# Nanobody designs against a DRBM domain-containing protein

The target was a DRBM domain-containing protein from Agaricomycetidae.

Target sequence: MAVLQRKNRSDALSWNESTGGPGHAPIWTCKCKIEGEVKGVGTAAHKQDARNIAAEEALKALIDSGWS

Starting nanobody (numbered sequentially along the chain): QVQLVESGGALVQPGGSLRLSCAASGFTISIALMRWYRQAPGKEREWVAGMIIIFSDKSYEDSVKGRFTISRDDARNTVYLQMNSLKPEDTAVYYCNVITRSNYWGQGTQVTVSS

The two are predicted to dock like this:
Amino acid sequence: MAVLQRKNRSDALSWNESTGGPGHAPIWTCKCKIEGEVKGVGTAAHKQDARNIAAEEALKALIDSGWS
Amino acid sequence: QVQLVESGGALVQPGGSLRLSCAASGFTISIALMRWYRQAPGKEREWVAGMIIIFSDKSYEDSVKGRFTISRDDARNTVYLQMNSLKPEDTAVYYCNVITRSNYWGQGTQVTVSS
């Protein structure tokens, strides 16, 4: 639908990804930023799991705020 | 009520292609995280691909990068998984998943890649 194309704002999304914890068991932390603000944070042993957690939290925040 | 209906699963030969569809109803996919998972017999369900729809942010599990492409058709409220260069290890039931305020799953569609 044309409305969704107007809201397709891929340049508003950015990521901060880092590792921490003991060297033998690194933990990924991924932050999902929207317009420069962190809207979701995820931590997991695998990067993509951490990204998925962060994205889910950020999406819920967008829904709650009525972001457009 | 939210519904996800997967389709397109089939038996194909190695090297073949399939396109899976996930038709959504009961919500508009514009503000959603749409994901594909798969589960082979005796294995844990594993994430395959995902897209944060409003940002067109696509991501893929390493073993499918370059072979699988997630896409959407907003007019049909549908997400697709184009699967190329299929291998026997891609054999699984493929599930559509959507995150909005809640977590919803489809029924799954069987993909079988056999030599």
């Amino acid at each position: 639908m044309a409305v969704l194309q107007r809201k397709n704002r891929s340049d508003a999304l950015s990521w901060n990804e880092s590792t921490g914890g003991p060297g033998h068991a690194p933990i990924w932390t991924c932050k999902c930023k929207i317009e420069g603000e962190v809207k979701g944070v995820g931590t997991a042993a695998h990067k993509q799991d951490a990204r998925n957690i962060a994205a889910e939290e950020a999406l819920k925040a967008l829904i709650d705020s009525g972001w457009s | 009520q939210v519904q996800l209906v997967e389709s397109g699963g089939a038996l194909v030969q190695p090297g073949g292609s399939l396109r899976l569809s996930c038709a959504a109803s009961g919500f508009t996919i514009s503000i959603a995280l749409m994901r594909w998972y798969r589960q082979a017999p005796g294995k844990e369900r594993e994430w395959v691909a995902g897209m944060i729809i409003i940002f067109s942010d696509k991501s893929y599990e390493d073993s499918v990068k370059g072979r699988f492409t997630i896409s959407r058709d907003d007019a049909r409220n549908t997400v697709y998984l184009q699967m190329n260069s299929l291998k026997p290890e891609d054999t699984a039931v493929y599930y559509c998943n959507v995150i909005t305020r809640s977590n919803y799953w489809g029924q799954g569609t069987q993909v079988t890649v056999s030599s």

All structures and changes in binding described here were predicted by computer, not measured.

## 1. Ile54Arg

The nanobody's Ile54, in CDR2, rested against target Trp67. Replacing it with arginine increased predicted affinity, and the variant became the incumbent. Arg54 kept the contact, plausibly because its long side chain and flat, charged tip suit an aromatic ring. Elsewhere, binder Asp57 gained a hydrogen bond to target Trp15, while binder Ile31 lost contact with target Ile63.

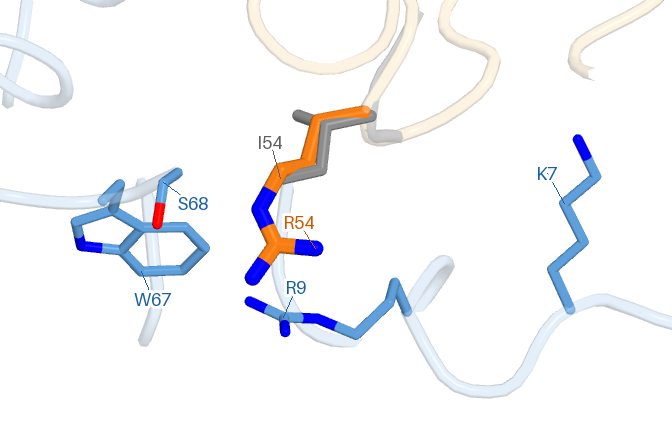
Ile54Arg near target Arg9, Trp67 and Ser68, with the old side chain gray, the new one orange and target residues blue. Dashes in these pictures mark polar contacts in a single prediction; the text follows the consensus of the predictions, so the two can differ.

## 2. Arg101Ile

In CDR3, Arg101 lay against target Ile63 and formed a salt bridge with Asp64 on the same helix. With isoleucine there, the modelled interaction became much weaker. The variant could not be placed reliably on the target. Isoleucine cannot pair with a carboxylate, so the lost salt bridge was a likely cause.

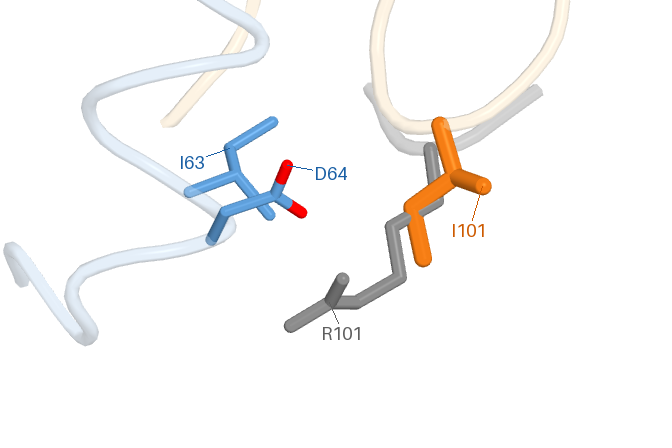
Arg101Ile beside target Ile63 and Asp64.

## 3. Arg54Ile and Lys58Pro

This step reverted Arg54, which touched target Trp67, and put proline at CDR2's Lys58, which had no lasting target contact. Predicted affinity decreased. Ile54 met target Arg9 and Trp67, binder Ile31 reached target Ser68, and Pro58 stayed off the interface. Undoing step 1 could account for the decline, leaving the proline's effect unknown.

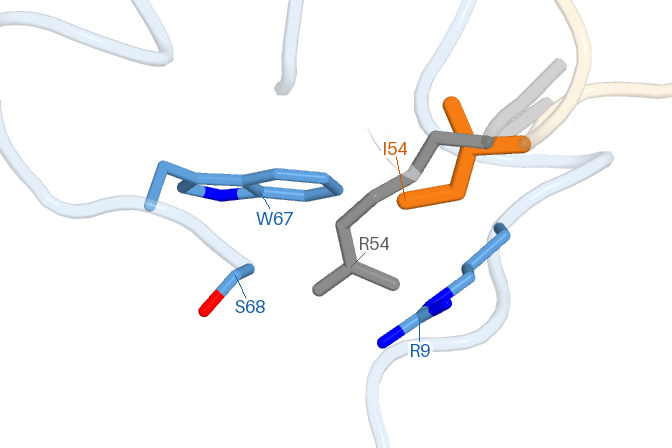
Arg54Ile near target Arg9, Trp67 and Ser68.

## 4. Ala32Asn

Ala32 in CDR1 only grazed target Leu59. Asparagine lowered predicted affinity sharply, and no dependable binding arrangement emerged. The larger polar side chain may have crowded this spot or disturbed the loop.

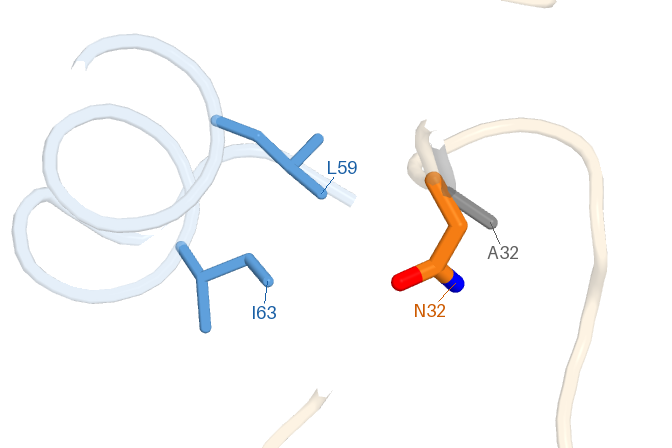
Ala32Asn, overlaid on the earlier design's pose, near target Leu59 and Ile63.

## 5. Ile99Val

Ile99 in CDR3 sat against Glu56 and Leu59 of the target helix. Shortening it to valine made the modelled interaction stronger, and the mutation joined Arg54 in the incumbent. Val99 kept both contacts and added target Lys60. Binder Arg35 also gained a salt bridge to target Glu56, and binder Ile52 reached target Leu13. The smaller side chain may have let the nanobody settle closer to the helix.

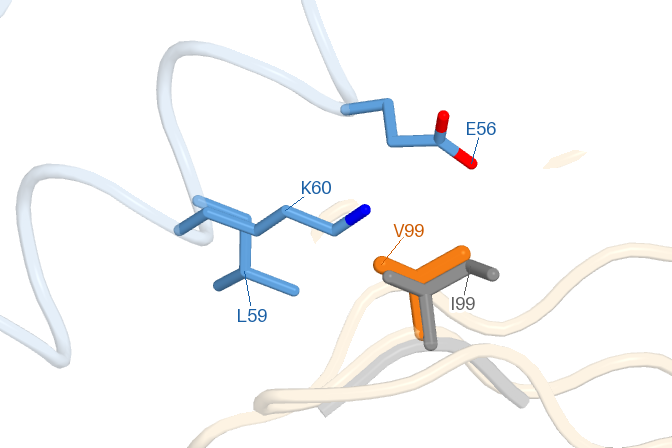
Ile99Val beside target Glu56, Leu59 and Lys60.

## 6. Asn103Tyr

Asn103, also in CDR3, hydrogen-bonded to target Glu56. Predicted affinity was lower with tyrosine, so asparagine stayed. Tyr103 nevertheless packed against target Glu56 and hydrogen-bonded to both it and Lys60. These added contacts did not explain the loss.

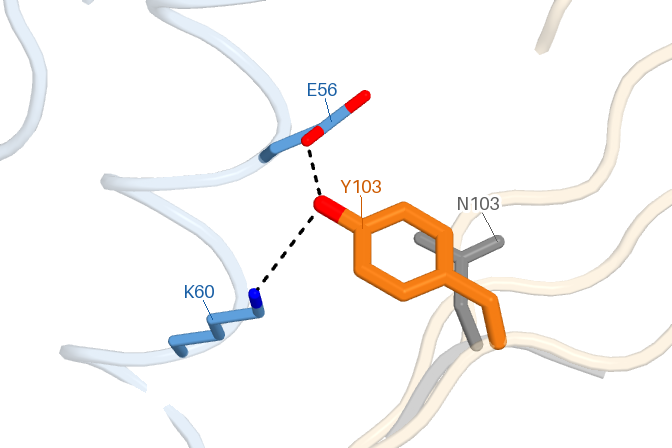
Asn103Tyr beside target Glu56 and Lys60.

## 7. Ile52Met

CDR2's Ile52 touched target Leu13 on a strand and Ala55 on the helix. Methionine left predicted affinity essentially unchanged and was not adopted. Met52 kept target Ala55 and traded Leu13 for Leu59, while binder Phe55 picked up target Arg9. One hydrophobic contact apparently made up for another.

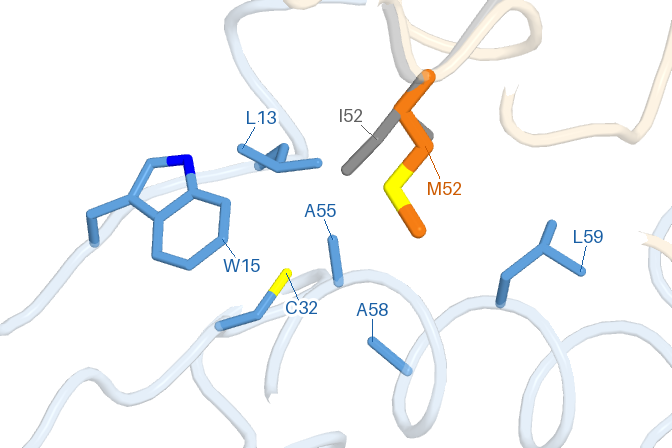
Ile52Met among target Leu13, Ala55 and Leu59.

## 8. Phe55Thr

Phe55 in CDR2 nestled among target Ala12, Leu13, Ile34, Leu62 and Trp67. Mutating it to threonine greatly weakened the modelled interaction. No convincing complex was predicted, probably because a short, partly polar side chain could not fill this hydrophobic pocket.

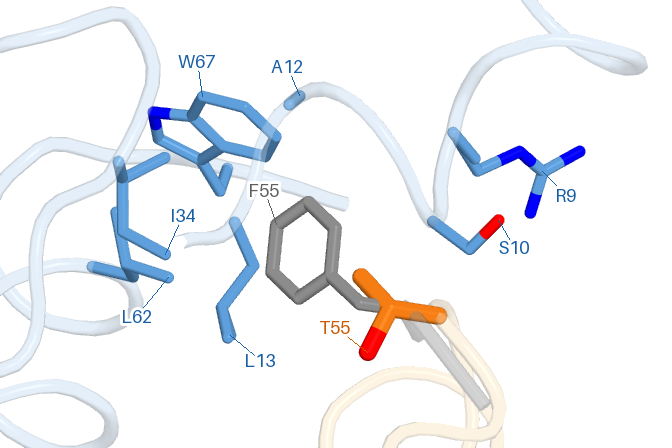
Phe55Thr, overlaid on the earlier design's pose, among target Leu13, Ile34, Leu62 and Trp67.

## 9. Phe55Met

Methionine was next tried in the pocket that Phe55 occupied. Predicted affinity was far lower than the incumbent's. Met55 still touched target Ala12, Leu13, Ile34 and Trp67, but missed Leu62. Hydrophobicity alone seemed insufficient, suggesting that the ring's breadth and rigidity mattered.

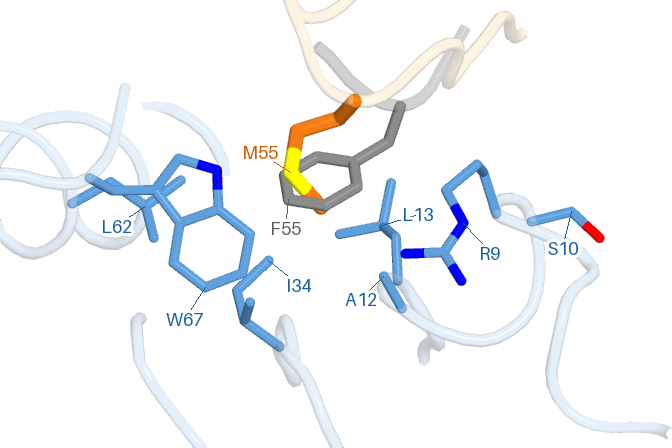
Phe55Met among target Leu13, Ile34, Leu62 and Trp67.

## 10. Arg54Val

In the incumbent, Arg54 lay against target Trp67 and by now also hydrogen-bonded to the backbone of Ser68. Valine decreased predicted affinity. It retained the tryptophan contact but could not supply the hydrogen bond, a likely part of the cost. Binder Ile52 also lost touch with target Leu13.

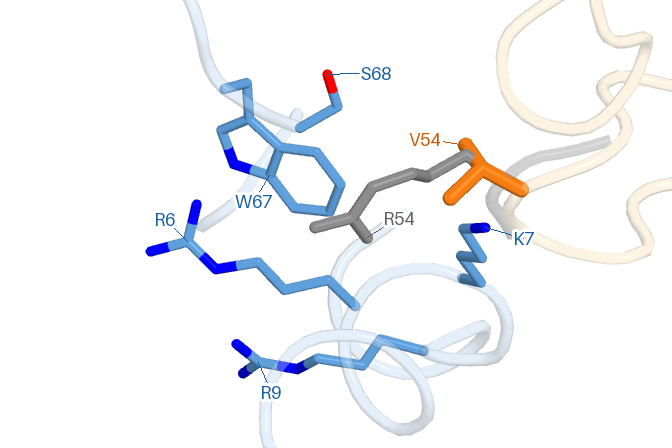
Arg54Val near target Arg9, Trp67 and Ser68.

## 11. Ser30Thr and Ala32Ser

Both mutations fell in CDR1, where Ser30 made no consistent target contact and Ala32 brushed target Leu59. Together they strengthened the modelled interaction, and both entered the incumbent. Thr30 remained off the interface and Ser32 still only brushed the leucine, so the contacts offered no explanation. A subtle change in loop shape was possible, but neither mutation could be credited alone.

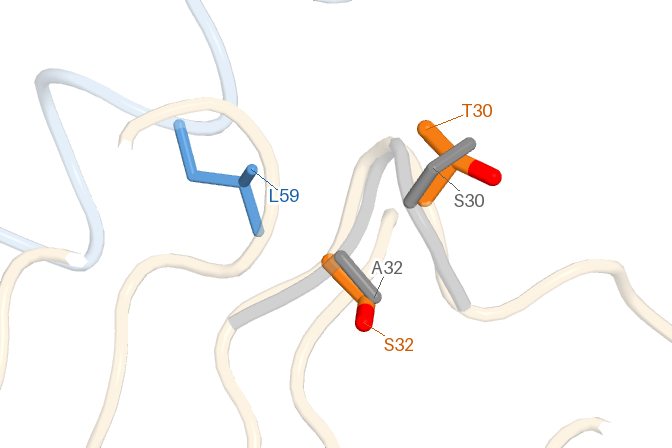
Ser30Thr and Ala32Ser, shown with target Leu59.

## 12. Ile31Leu and Arg54Gln

CDR1's Ile31 touched target Ile63, Trp67 and Ser68, while Arg54 engaged target Trp67 and the Ser68 backbone. With leucine and glutamine in their places, predicted affinity was lower. Leu31 contacted target Leu59 and Ile63 instead, and Gln54 kept only Trp67. Both had lost their hold on target Ser68, so either could have contributed.

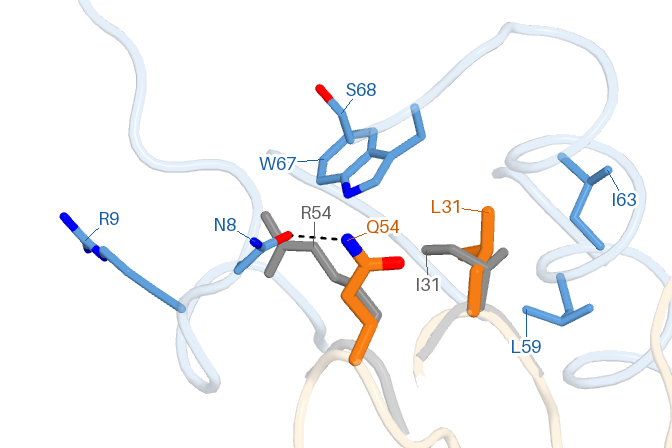
Ile31Leu and Arg54Gln near target Leu59, Ile63, Trp67 and Ser68.

## 13. Arg54Asn and Thr100Asn

Asparagine replaced both Arg54, the partner of target Trp67 and Ser68, and CDR3's Thr100, which lightly touched target Leu59, Lys60 and Ile63. The modelled interaction was much weaker. Asn54 merely skimmed target Asn8 and Arg9, and Asn100 skimmed Leu59 and Ile63.

Binder Ile31 gained target Leu59 and Leu62, but binder Ile52 lost target Ala55 and binder Val99 lost target Glu56. Losing arginine's contacts probably hurt, although the two mutations' effects could not be separated.

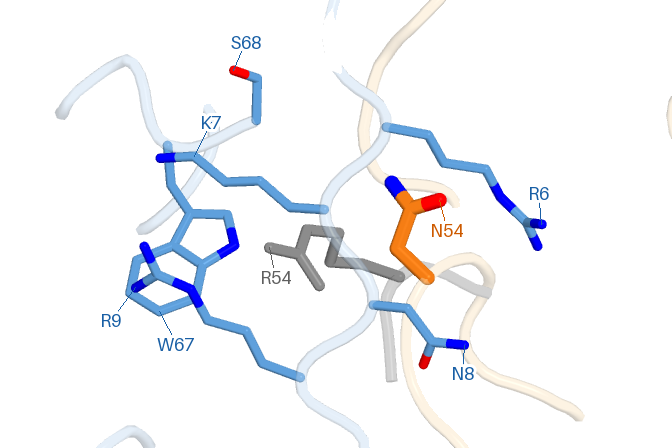
Arg54Asn near target Asn8, Arg9, Trp67 and Ser68.

## 14. Thr100Gly

This step removed the side chain of Thr100, with its faint contacts to target Leu59, Lys60 and Ile63. Predicted affinity decreased. Gly100 grazed the same residues, while binder Arg54 gained contact with target Arg9 and binder Asn103 showed a hydrogen bond to target Glu56. The contacts did not account for the decline, though glycine may have loosened CDR3.

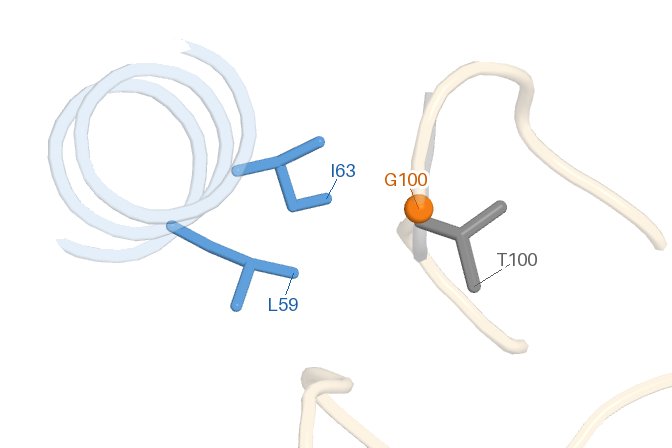
Thr100Gly beside target Leu59 and Ile63.

## 15. Arg54Gln

Glutamine alone now replaced Arg54 at its site against target Trp67 and Ser68. Predicted affinity dropped steeply. Gln54 touched target Arg9 and Trp67 but made no hydrogen bond to Ser68, suggesting that arginine's reach or charge was needed. The milder loss in step 12 hinted that Leu31 had offset part of the cost there.

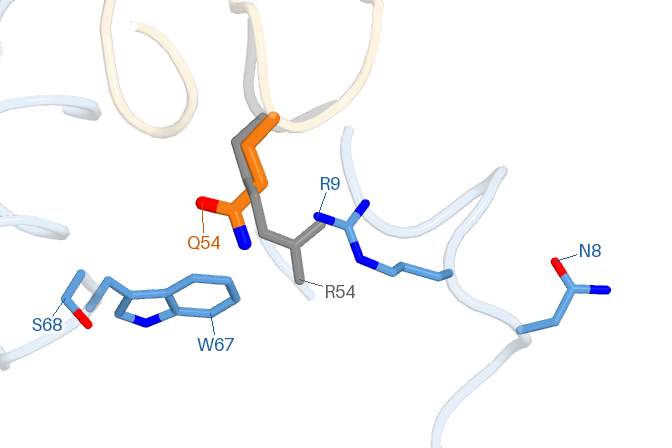
Arg54Gln near target Arg9, Trp67 and Ser68.

## 16. Phe55Ala

The incumbent's Phe55 contacted target Arg9, Ser10, Ala12, Leu13, Ile34, Leu62 and Trp67. Cutting it back to alanine made the modelled interaction far weaker. As with threonine, the nanobody's position on the target became uncertain, consistent with the ring serving as an anchor.

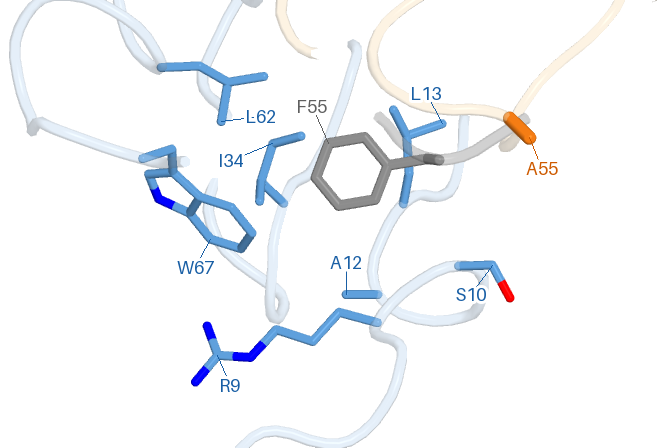
Phe55Ala, overlaid on the earlier design's pose, among target Leu13, Ile34, Leu62 and Trp67.

## 17. Arg54Gln and Ser56Asn

Arg54, held against target Trp67 and Ser68, was mutated together with CDR2's Ser56, which had no stable target contact. Predicted affinity was much lower, and the incumbent stood. Gln54 kept only target Trp67, and Asn56 just reached target Asn8. The result resembled glutamine alone, so Asn56 appeared to offer no rescue.

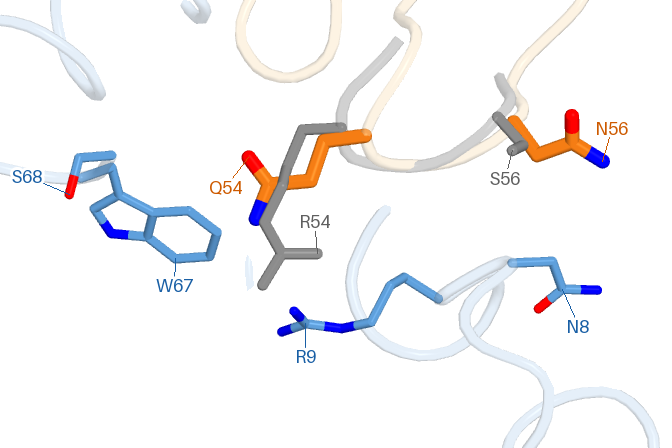
Arg54Gln and Ser56Asn near target Asn8, Arg9, Trp67 and Ser68.

## The final design

The best design came from step 11 and carried Ser30Thr, Ala32Ser, Ile54Arg and Ile99Val. Its predicted affinity was far higher than the starting nanobody's, with moderate confidence in the modelled interface.

Final sequence: QVQLVESGGALVQPGGSLRLSCAASGFTITISLMRWYRQAPGKEREWVAGMIIRFSDKSYEDSVKGRFTISRDDARNTVYLQMNSLKPEDTAVYYCNVVTRSNYWGQGTQVTVSS

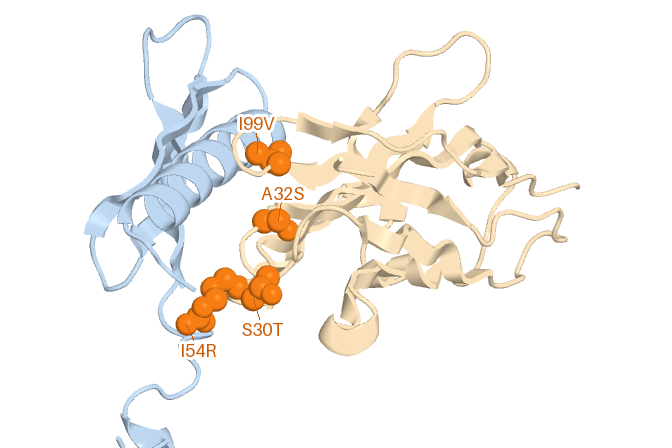
The final complex, with the target pale blue, the binder pale orange and side chains that differ from the start as orange spheres.

## What this target wants from a binder

The predictions favored phenylalanine at binder position 55, filling the pocket around target Leu13, Ile34, Leu62 and Trp67. Beside it they favored Arg54, lying against target Trp67 and bonding to the Ser68 backbone. That serine ends the sequence shown, so the contact could differ in a longer protein.

Along the target helix, they favored compact Val99 against Glu56 and Leu59, and Arg101 paired with Asp64. Binder position 52 accepted either isoleucine or methionine, and Thr30 and Ser32 were favored as a pair.

Other contacts supported the final model without being tested individually. Binder Arg35 formed a salt bridge with target Glu56, and binder Asp57 engaged target Arg51 and Trp15. The binder's Ile31, Leu33 and framework Trp47 added packing along the helix.

The predictions argued most strongly against a smaller or nonaromatic residue at binder position 55, giving up either Arg54 or Arg101, and asparagine at 32. Gly100 and Tyr103 were also disfavored, the latter showing that extra contacts did not guarantee higher predicted affinity.